Designing a minibinder for a bacterial methyltransferase

The target is a class I SAM-dependent methyltransferase from Sutterella wadsworthensis, possibly one domain of it. The site is a beta strand, the loop leading into it and the neighbouring helices.

Target sequence: MTVLKKRITHYWSIRARAFADQRLRELDSPKARRWLEEIVPKLPESADNKPLRVLDVGAGTGFFTFLLSPLGHEVVGIDLTPAMIAKAKELARHLNISAEFFVTDAEAPSFAPGSFDAVISRNLTWTLPNLERAYRAWSKLLRPGGVLINFDADYCREHCDELPKLHAHKDISPACWREYEAIKHELQP

Starting binder, 65 residues: MFPALLKERLKEDELPRFVVYIRNDGDVLTIHIKLIFRNKDGSLSVEYVRLTLDREGKILSEKIE

Backbone model:
């Protein structure tokens, strides 16, 4: 594990409880419906109404997993931080939600190619040292017709060879920059 | 930590999103990027980038709306 990944894992290990509390409040709010409205129409069609198999990358304490599993889908959550996964498992028990969680590196997930209908992620890619490697790995996990959906405020990461250089076309919002700078200060040695 | 004013604006605006959608279409990957940002007058703008790549990552088409 790289020095950067170790520092990111340490950051989240310290904050897992507070993060879980914030995400639980979001799950119990009108924002949960808004997230479903963003995600559900983008999910692939299922033959004979079979449950989809969904990978929640950077699951943290389980927000997307707890949002989607009640719809009948088979959701697998992964996160590099053991404390986040431990908290996600604890919350799944309390919420009576059946889901699997594993400590796994998002840049090298250990799943069979083509074994997922969907890969979904929230606010993860700003933390990844090698974004291109991550997107390639996630894309390989998709069956034909499968979809990957990433939600991020990664407007502050200007050097990403796998994505268009969006900063060259439009200004990034001040809110995104301030959030990115605050997180950067927390990660400084 | 975030300044109180910045935290209030993030909460009020529902934080603009950078959304990447990728579909495995076999020989190609279909990629949609949605950028939501706030203009100086307070209104929201949405921009889309639509890409297709071959399996090696070569850009086959690109359209910005």
């Amino acid at each position: 594990m790289t020095v950067l990944k170790k520092r990111i894992t340490h950051y989240w290990s310290i904050r897992a409880r507070a993060f879980a509390d914030q995400r639980l409040r979001e799950l119990d709010s009108p924002k949960a419906r808004r997230w479903l409205e963003e995600i559900v129409p983008k999910l692939p069609e299922s033959a004979d109404n079979k449950p989809l198999r969904v990978l929640d990358v950077g699951a943290g304490t389980g927000f997307f997993t707890f949002l989607l599993s009640p719809l009948g889908h088979e959701v697998v959550g992964i996160d590099l931080t053991p404390a986040m996964i431990a908290k996600a498992k604890e919350l799944a028990r309390h919420l009576n939600i059946s889901a699997e969680f594993f400590v796994t590196d998002a840049e090298a997930p250990s799943f069979a190619p083509g074994s997922f209908d969907a890969v979904i992620s929230r606010n993860l890619t700003w933390t990844l040292p090698n974004l291109e490697r991550a997107y390639r790995a996630w894309s390989k996990l998709l069956r034909p017709g499968g979809v990957l959906i990433n939600f991020d405020a990664d407007y502050c990461r200007e050097h990403c060879d796998e994505l268009p250089k969006l900063h060259a076309h439009k200004d990034i919002s001040p809110a995104c920059w301030r959030e990115y700078e605050a997180i950067k200060h927390e990660l400084q040695p | 930590m975030f300044p109180a004013l910045l935290k209030e604006r993030l909460k009020e605006d529902e934080l603009p999103r950078f959304v990447v959608y990728i579909r495995n279409d076999g020989d190609v990957l279909t990629i949609h990027i949605k950028l939501i940002f706030r203009n100086k007058d307070g209104s929201l703008s949405v921009e889309y980038v639509r890409l297709t790549l071959d399996r090696e990552g070569k850009i086959l088409s690109e359209k910005i709306e």

At the start, the binder's first strand pairs with the target's strand: binder Phe18, Val20, Ile22 and Asn24 make backbone hydrogen bonds along the stretch from target Gly145 to Asp152. Every structure and binding change here is computed by a model, and none is measured. Each design edits the best binder so far, called the reference, and is compared with it.

1. Binder Arg23, in the first strand, rests against target Val147. Is the Arg23Val variant predicted to hold on to the target more tightly? Result: Seemingly not; its grip loosens greatly. The model finds no reliable placement for the binder. Valine suits strands, but may be too short to cover Val147 as arginine's long stem does.

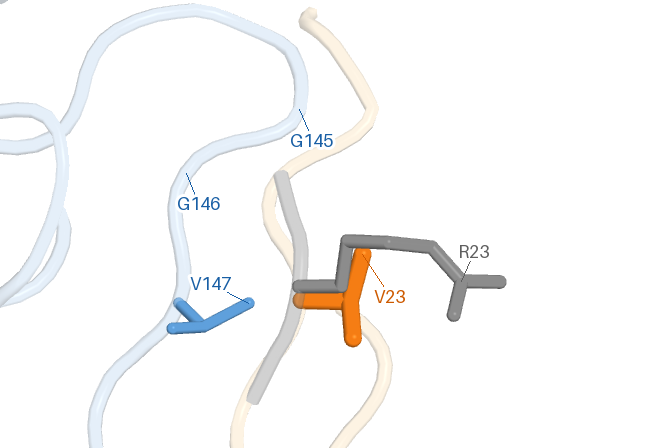
Arg23Val near target Gly145, Gly146 and Val147, with the old side chain gray, the new one orange and target residues blue. The close-ups each come from a single predicted structure, whose polar contacts are dashed; the text counts only contacts that most of the models share.

2. In the same strand, binder Arg17 grazes target Asp152 and Tyr155, while Val19 lies against target Phe151. What do Arg17Leu and Val19Pro do to the predicted strength of the complex? Result: They weaken it sharply, leaving the binding mode uncertain. Proline is the likelier culprit, since it lacks a backbone NH and distorts strands, though the edits are not separated.

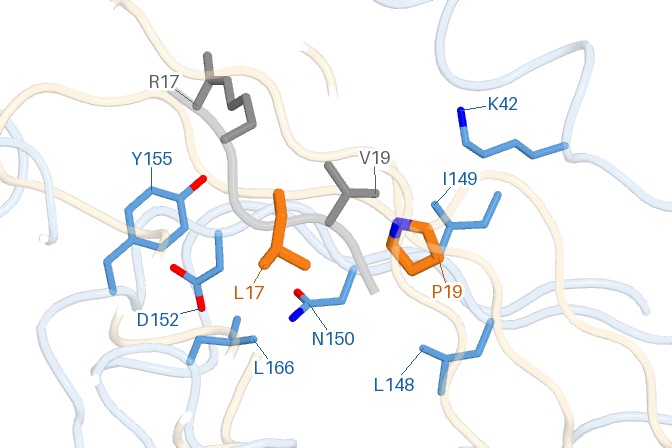
Arg17Leu and Val19Pro laid onto the earlier pose, near target Asn150, Asp152 and Tyr155.

3. Binder Val20 touches target Tyr135 and pairs its backbone with target Asn150; Leu51, in the third strand, has no stable contact. Would I regret ordering Val20Glu with Leu51Arg? Result: Probably; predicted binding gets much worse, with no dependable pose. Both edits replace hydrophobic residues with charges, which could spoil the packing against Tyr135 or the binder's own core.

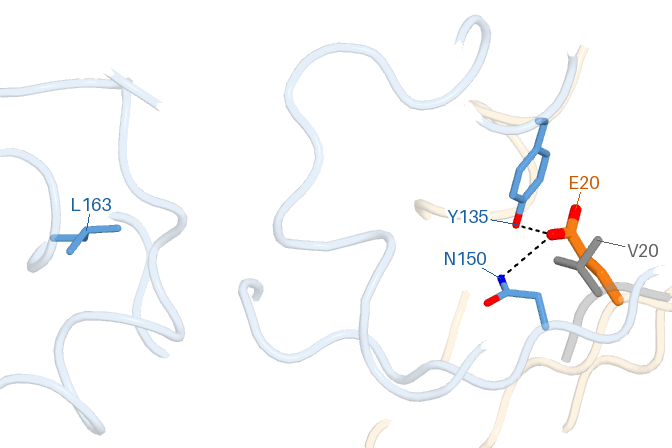
Val20Glu with target Tyr135, Asn150 and Leu163.

4. Binder Leu15, in a loop, has no consistent contact, and Leu29, in the second strand, only brushes target Ser139. What is the binding verdict on Leu15Met with Leu29Ala? Result: Unfavorable, with far weaker predicted binding and no trustworthy placement. The contacts do not explain this. Shrinking Leu29 might leave a cavity in the binder.

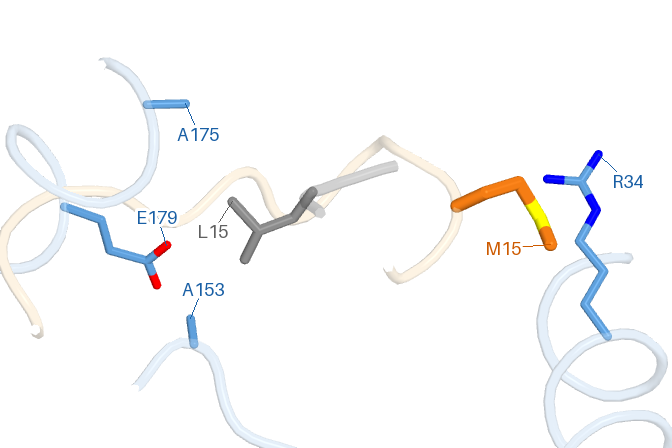
Leu15Met laid onto the earlier pose, near target Arg34, Ala153, Ala175 and Glu179.

5. Binder Glu47, in the third strand, makes no lasting contact with the target. With Glu47Tyr, does the binder become less sticky? Result: Yes, less sticky in the model. Tyr47 reaches target Leu163 and the binder shifts, picking up target Ile8, Tyr11 and Gln22. However, Val20 leaves target Tyr135, and Asn24 loses its hydrogen bonds to target Leu142 and Arg143. The new contacts apparently fail to repay those losses.

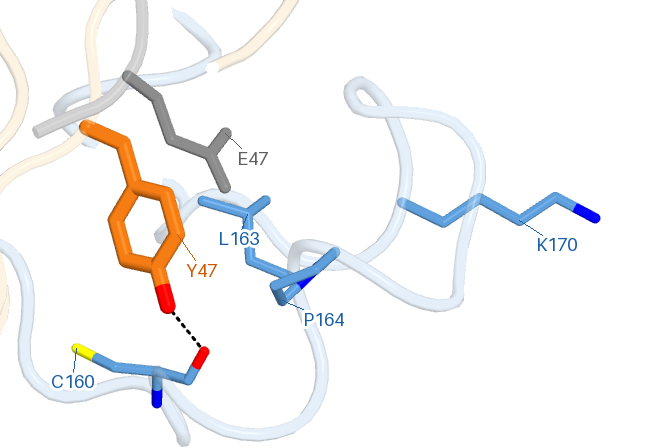
Glu47Tyr with target Cys160, Leu163, Pro164 and Lys170.

6. Binder Asn24 ends the first strand, hydrogen bonding to the backbone of target Leu142 and Arg143 and pairing with target Gly145 and Gly146. Does the Asn24Asp variant hold on more tightly? Result: Seemingly not; its predicted grip loosens drastically, and the pose becomes uncertain. Aspartate has nearly the same shape, but swaps a hydrogen bond donor for a negative charge, probably a poor match for the loop's backbone carbonyls.

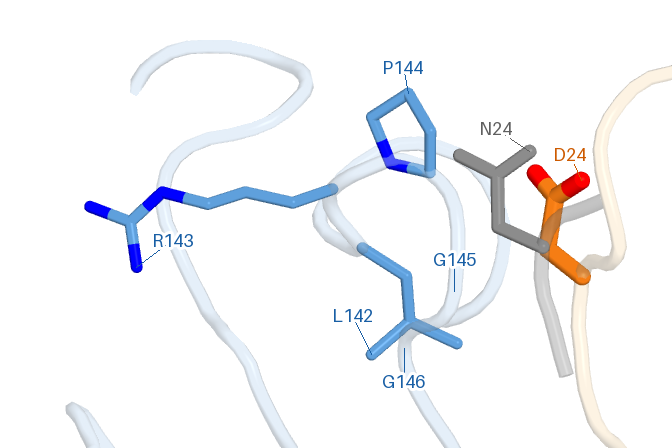
Asn24Asp beside the target segment from Leu142 to Gly146.

7. Return to binder Arg23 and its contact with target Val147. What does Arg23Ile do to the strength of the complex? Result: It weakens the modelled complex severely, and no convincing pose emerges. Like valine, isoleucine is uncharged and branches near the backbone, so this position may need length, flexibility or charge more than hydrophobicity.

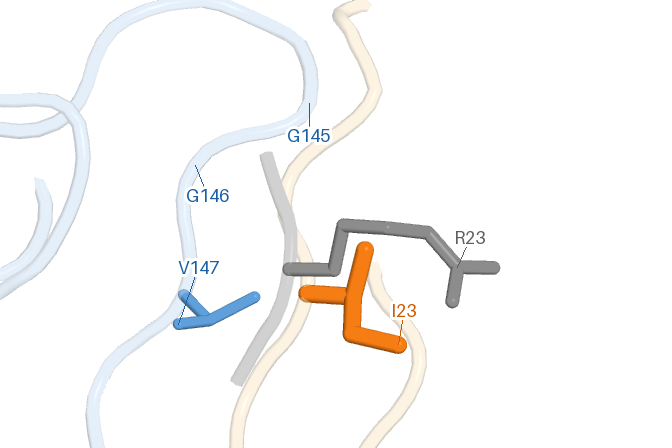
Arg23Ile with target Gly145, Gly146 and Val147.

8. Binder Tyr21 lies against target Lys42 and Val147, while Ile33, in the second strand, has no regular contact. Is Tyr21Val with Ile33Tyr an order I'd regret? Result: Probably; binding is expected to get far worse, and the model cannot place the binder reliably. Removing the ring at 21 may uncover both partners, or adding one at 33 may crowd the fold.

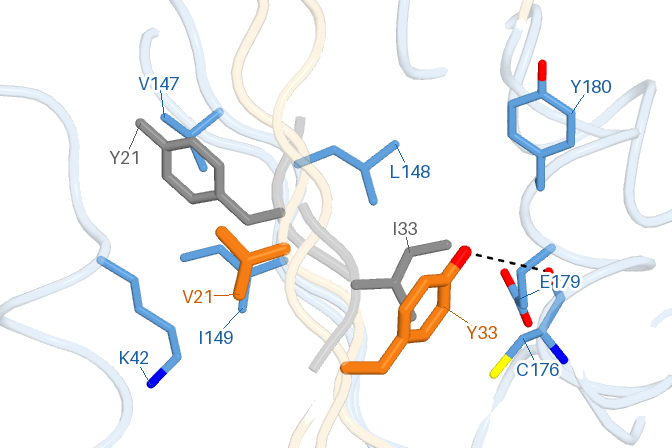
Tyr21Val and Ile33Tyr with target Lys42, Val147, Ile149 and Tyr180.

9. Binder Val19 touches target Phe151, and Asn24 bonds to the target's loop at Leu142 and Arg143. What is the verdict on Val19Trp with Asn24Phe? Result: Unfavorable, with much weaker computed binding and an unresolved pose. Phenylalanine, like aspartate, has no side-chain hydrogen bond donor, although tryptophan's bulk could also be responsible.

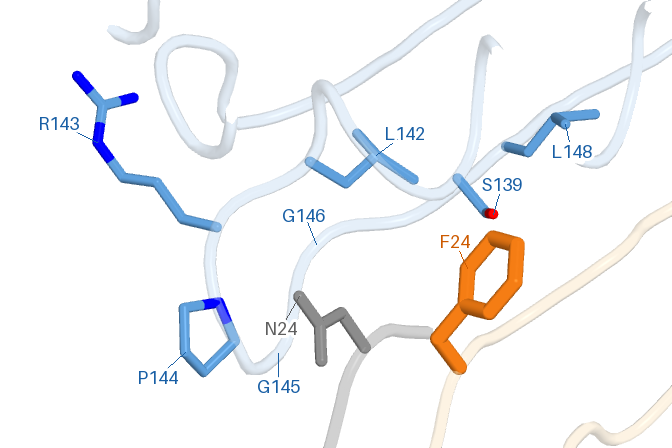
Asn24Phe with target Ser139, Leu142, Arg143 and Pro144.

10. Neither binder Leu10, in the helix, nor Phe37, in the second strand, touches the target consistently. Do Leu10Lys and Phe37Arg make the binder less sticky? Result: Yes, it is predicted to be less sticky, and its placement is uncertain. No lost contact accounts for this; the two charges may disturb hydrophobic packing between the binder's helix and sheet.

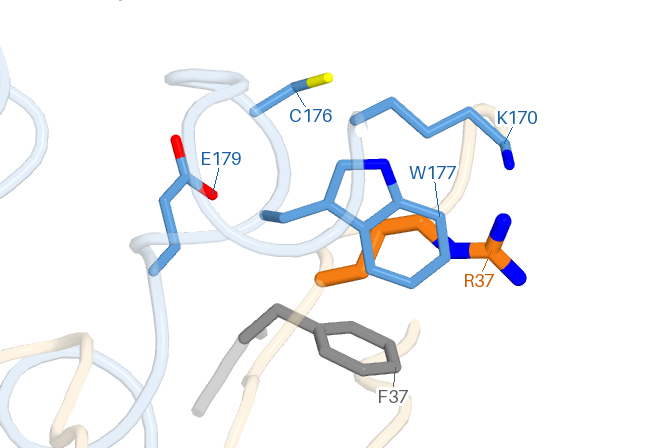
Phe37Arg with target Lys170, Cys176, Trp177 and Glu179.

11. Binder Val20 sits against target Tyr135 while its backbone bonds to target Asn150. Does the Val20Tyr variant hold the target more tightly? Result: Seemingly not; the modelled grip is far looser, with no credible pose. Together with the glutamate design, this suggests a snug pocket suited to a small nonpolar side chain.

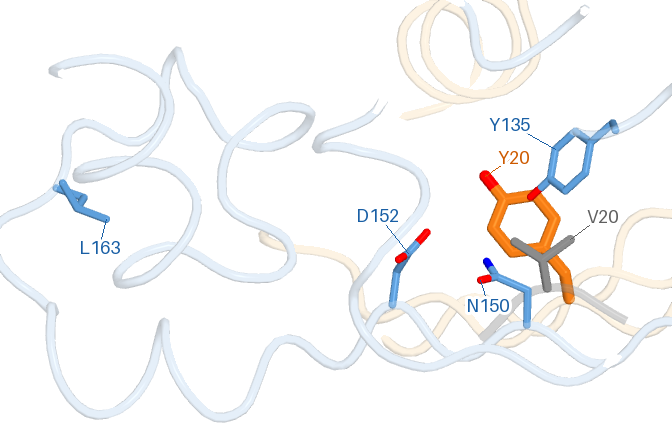
Val20Tyr with target Tyr135, Asn150, Asp152 and Leu163.

12. Binder Glu14, in the loop before the first strand, makes only glancing contact with target Lys31. What does Glu14Gln do to the strength of the complex? Result: It strengthens the predicted complex, and this design becomes the reference. Gln14 has no steady partner, the pose shifts, and binder Ile22 loses contact with target Tyr135. The contacts leave the gain unexplained, though shedding a charge might help the loop settle.

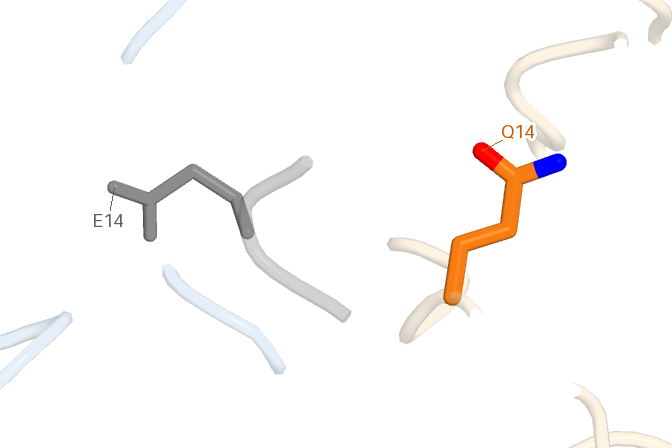
Glu14Gln, with the old binder laid onto the new pose and no target residue close enough to draw.

13. In the new reference, binder Arg17 touches target Ala153 and Tyr155 and forms a salt bridge with target Glu158; Arg23 still meets target Val147. Would I regret ordering Arg17Tyr with Arg23Lys? Result: Probably; predicted binding gets worse. Tyr17 lies along target Asp152 to Asp154 and hydrogen bonds to Asp154, while Lys23 keeps the Val147 contact. The binder shifts, and Tyr21 gains target Ile149. Losing a positive charge beside this acidic stretch may hurt, but either edit could be responsible.

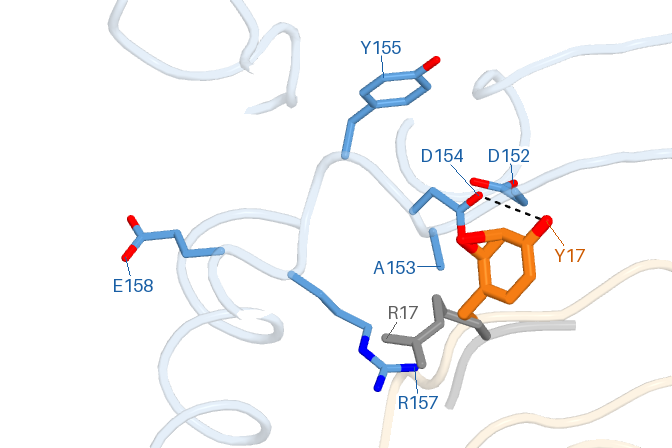
Arg17Tyr with target Asp152, Ala153, Asp154, Tyr155 and Glu158.

14. Binder Leu15 has no stable partner, and Tyr21 covers target Lys42 and Val147. What is the verdict on Leu15Gln with Tyr21Phe? Result: Indifferent, with no real change in predicted binding, so the reference stays. Phe21 keeps both contacts, suggesting that the ring matters more than the hydroxyl. Gln15 skims target Leu166, and binder Arg17 loses its salt bridge at no evident cost.

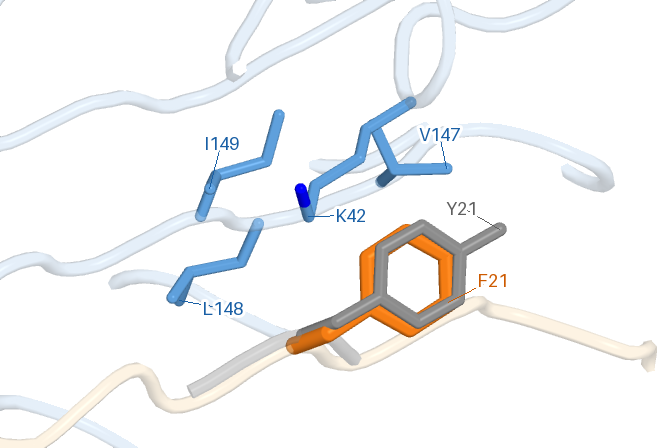
Tyr21Phe with target Lys42, Val147, Leu148 and Ile149.

15. Now take binder Leu15 alone, still without a regular contact. With Leu15Val, does the binder become less sticky? Result: No, it is about equally sticky in the model, and the edit is not kept. Val15 meets target Glu158, Leu10 reaches target Asp154, and Lys11 and Glu12 make backbone hydrogen bonds to target Arg157. These gains may offset the loss of binder Arg17's salt bridge, or none may matter much.

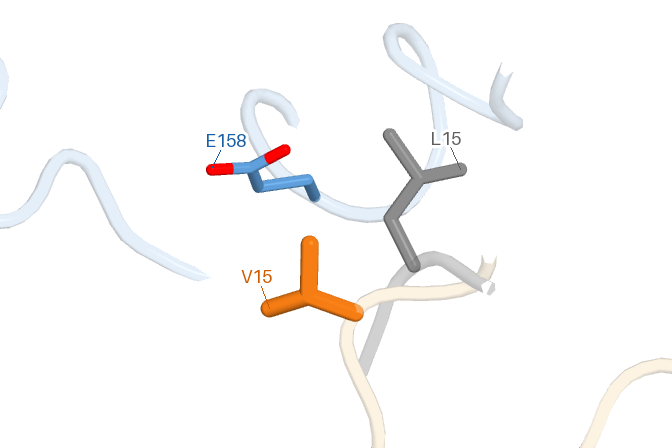
Leu15Val with target Glu158, the old binder laid onto the new pose.

16. Binder Pro16, at the start of the first strand, hardly reaches target Ala153; Ile22 both touches target Leu148 and pairs with its backbone. Does the variant with Pro16Val and Ile22Leu hold on more tightly? Result: Seemingly yes; predicted binding improves, and both edits join Glu14Gln in the reference. Val16 makes a backbone hydrogen bond with target Asp154, Leu22 preserves the Leu148 contacts, and binder Phe18 gains target Thr125. Replacing proline frees a backbone NH and plausibly extends the strand pairing, but neither edit is tested alone.

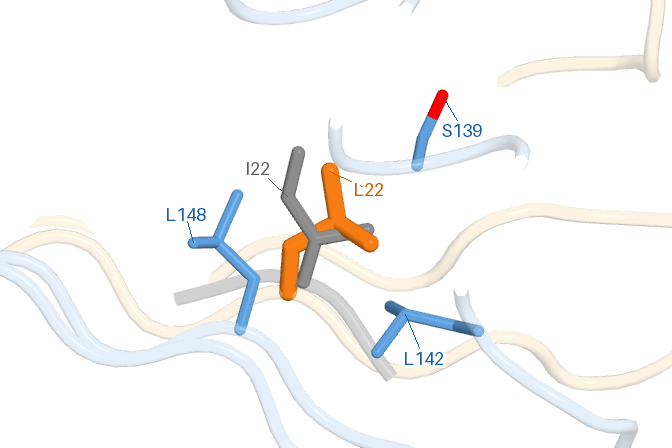
Ile22Leu with target Ser139, Leu142 and Leu148.

17. Binder Arg17 now rests on target Ala153, and Leu22 on target Leu148. What do Arg17Lys and Leu22Arg do to the strength of the complex? Result: They weaken it greatly in the prediction. Lys17 keeps its contact. Arg22 retains Leu148, reaches target Tyr135 and hydrogen bonds to target Ser139. Yet the pose shifts: binder Phe2 and Val20 lose Tyr135, and Phe18 loses target Thr125. A long, charged side chain may be prying open this hydrophobic patch, though Lys17 could contribute.

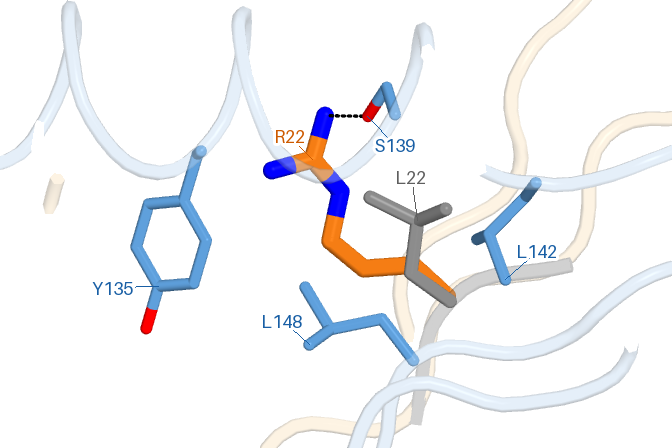
Leu22Arg with target Tyr135, Ser139, Leu142 and Leu148.

18. Binder Phe18 lies against target Thr125 and Asp152 and pairs with the backbone of Asp152. Is Phe18Ser something I'd regret ordering? Result: Not really; predicted binding is essentially unchanged, and the reference stays. Ser18 gives up the packing but keeps the backbone hydrogen bond, which suggests that the main chain does the important work here.

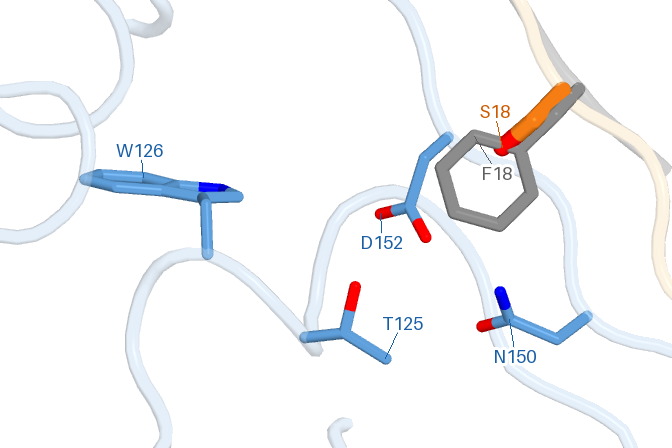
Phe18Ser with target Thr125, Trp126, Asn150 and Asp152.

The best binder is design 16, carrying Glu14Gln, Pro16Val and Ile22Leu. Its predicted binding is far better than the starting binder's, and its interface is modelled with confidence.

Final binder: MFPALLKERLKEDQLVRFVVYLRNDGDVLTIHIKLIFRNKDGSLSVEYVRLTLDREGKILSEKIE

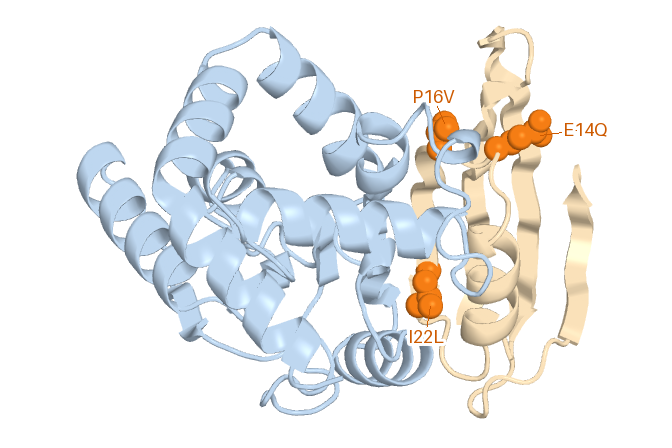
The whole final complex, with the target pale blue, the binder pale orange and side chains that differ from the start as orange spheres.

What does this target want? The predictions favor an unbroken binder strand from position 16 to 24, paired with the target from Asp154 back to Gly145. Along it, they favor a small nonpolar Val20 against target Tyr135, leucine or isoleucine at 22 against target Leu148, and Asn24 to hydrogen bond with the target's loop. On the other face, they favor Val19 on target Phe151, an aromatic ring at 21 over target Lys42 and Val147, and the long Arg23 beside Val147.

In the final model, the binder's helix adds a second surface, with Phe2 and Leu6 on target Tyr135 and Leu10 on target Trp126, while binder Asp13 forms a salt bridge with target Arg157. Glutamine is preferred to glutamate at binder position 14, and positions 15 and 18 tolerate some change.

The predictions argue against aspartate at 24, tyrosine at 20 and valine or isoleucine at 23. Less directly, they discourage proline within the strand, charges at 20 or 22, and disturbing hydrophobic residues that may support the fold. They favor keeping the strand seated over adding contacts that displace it.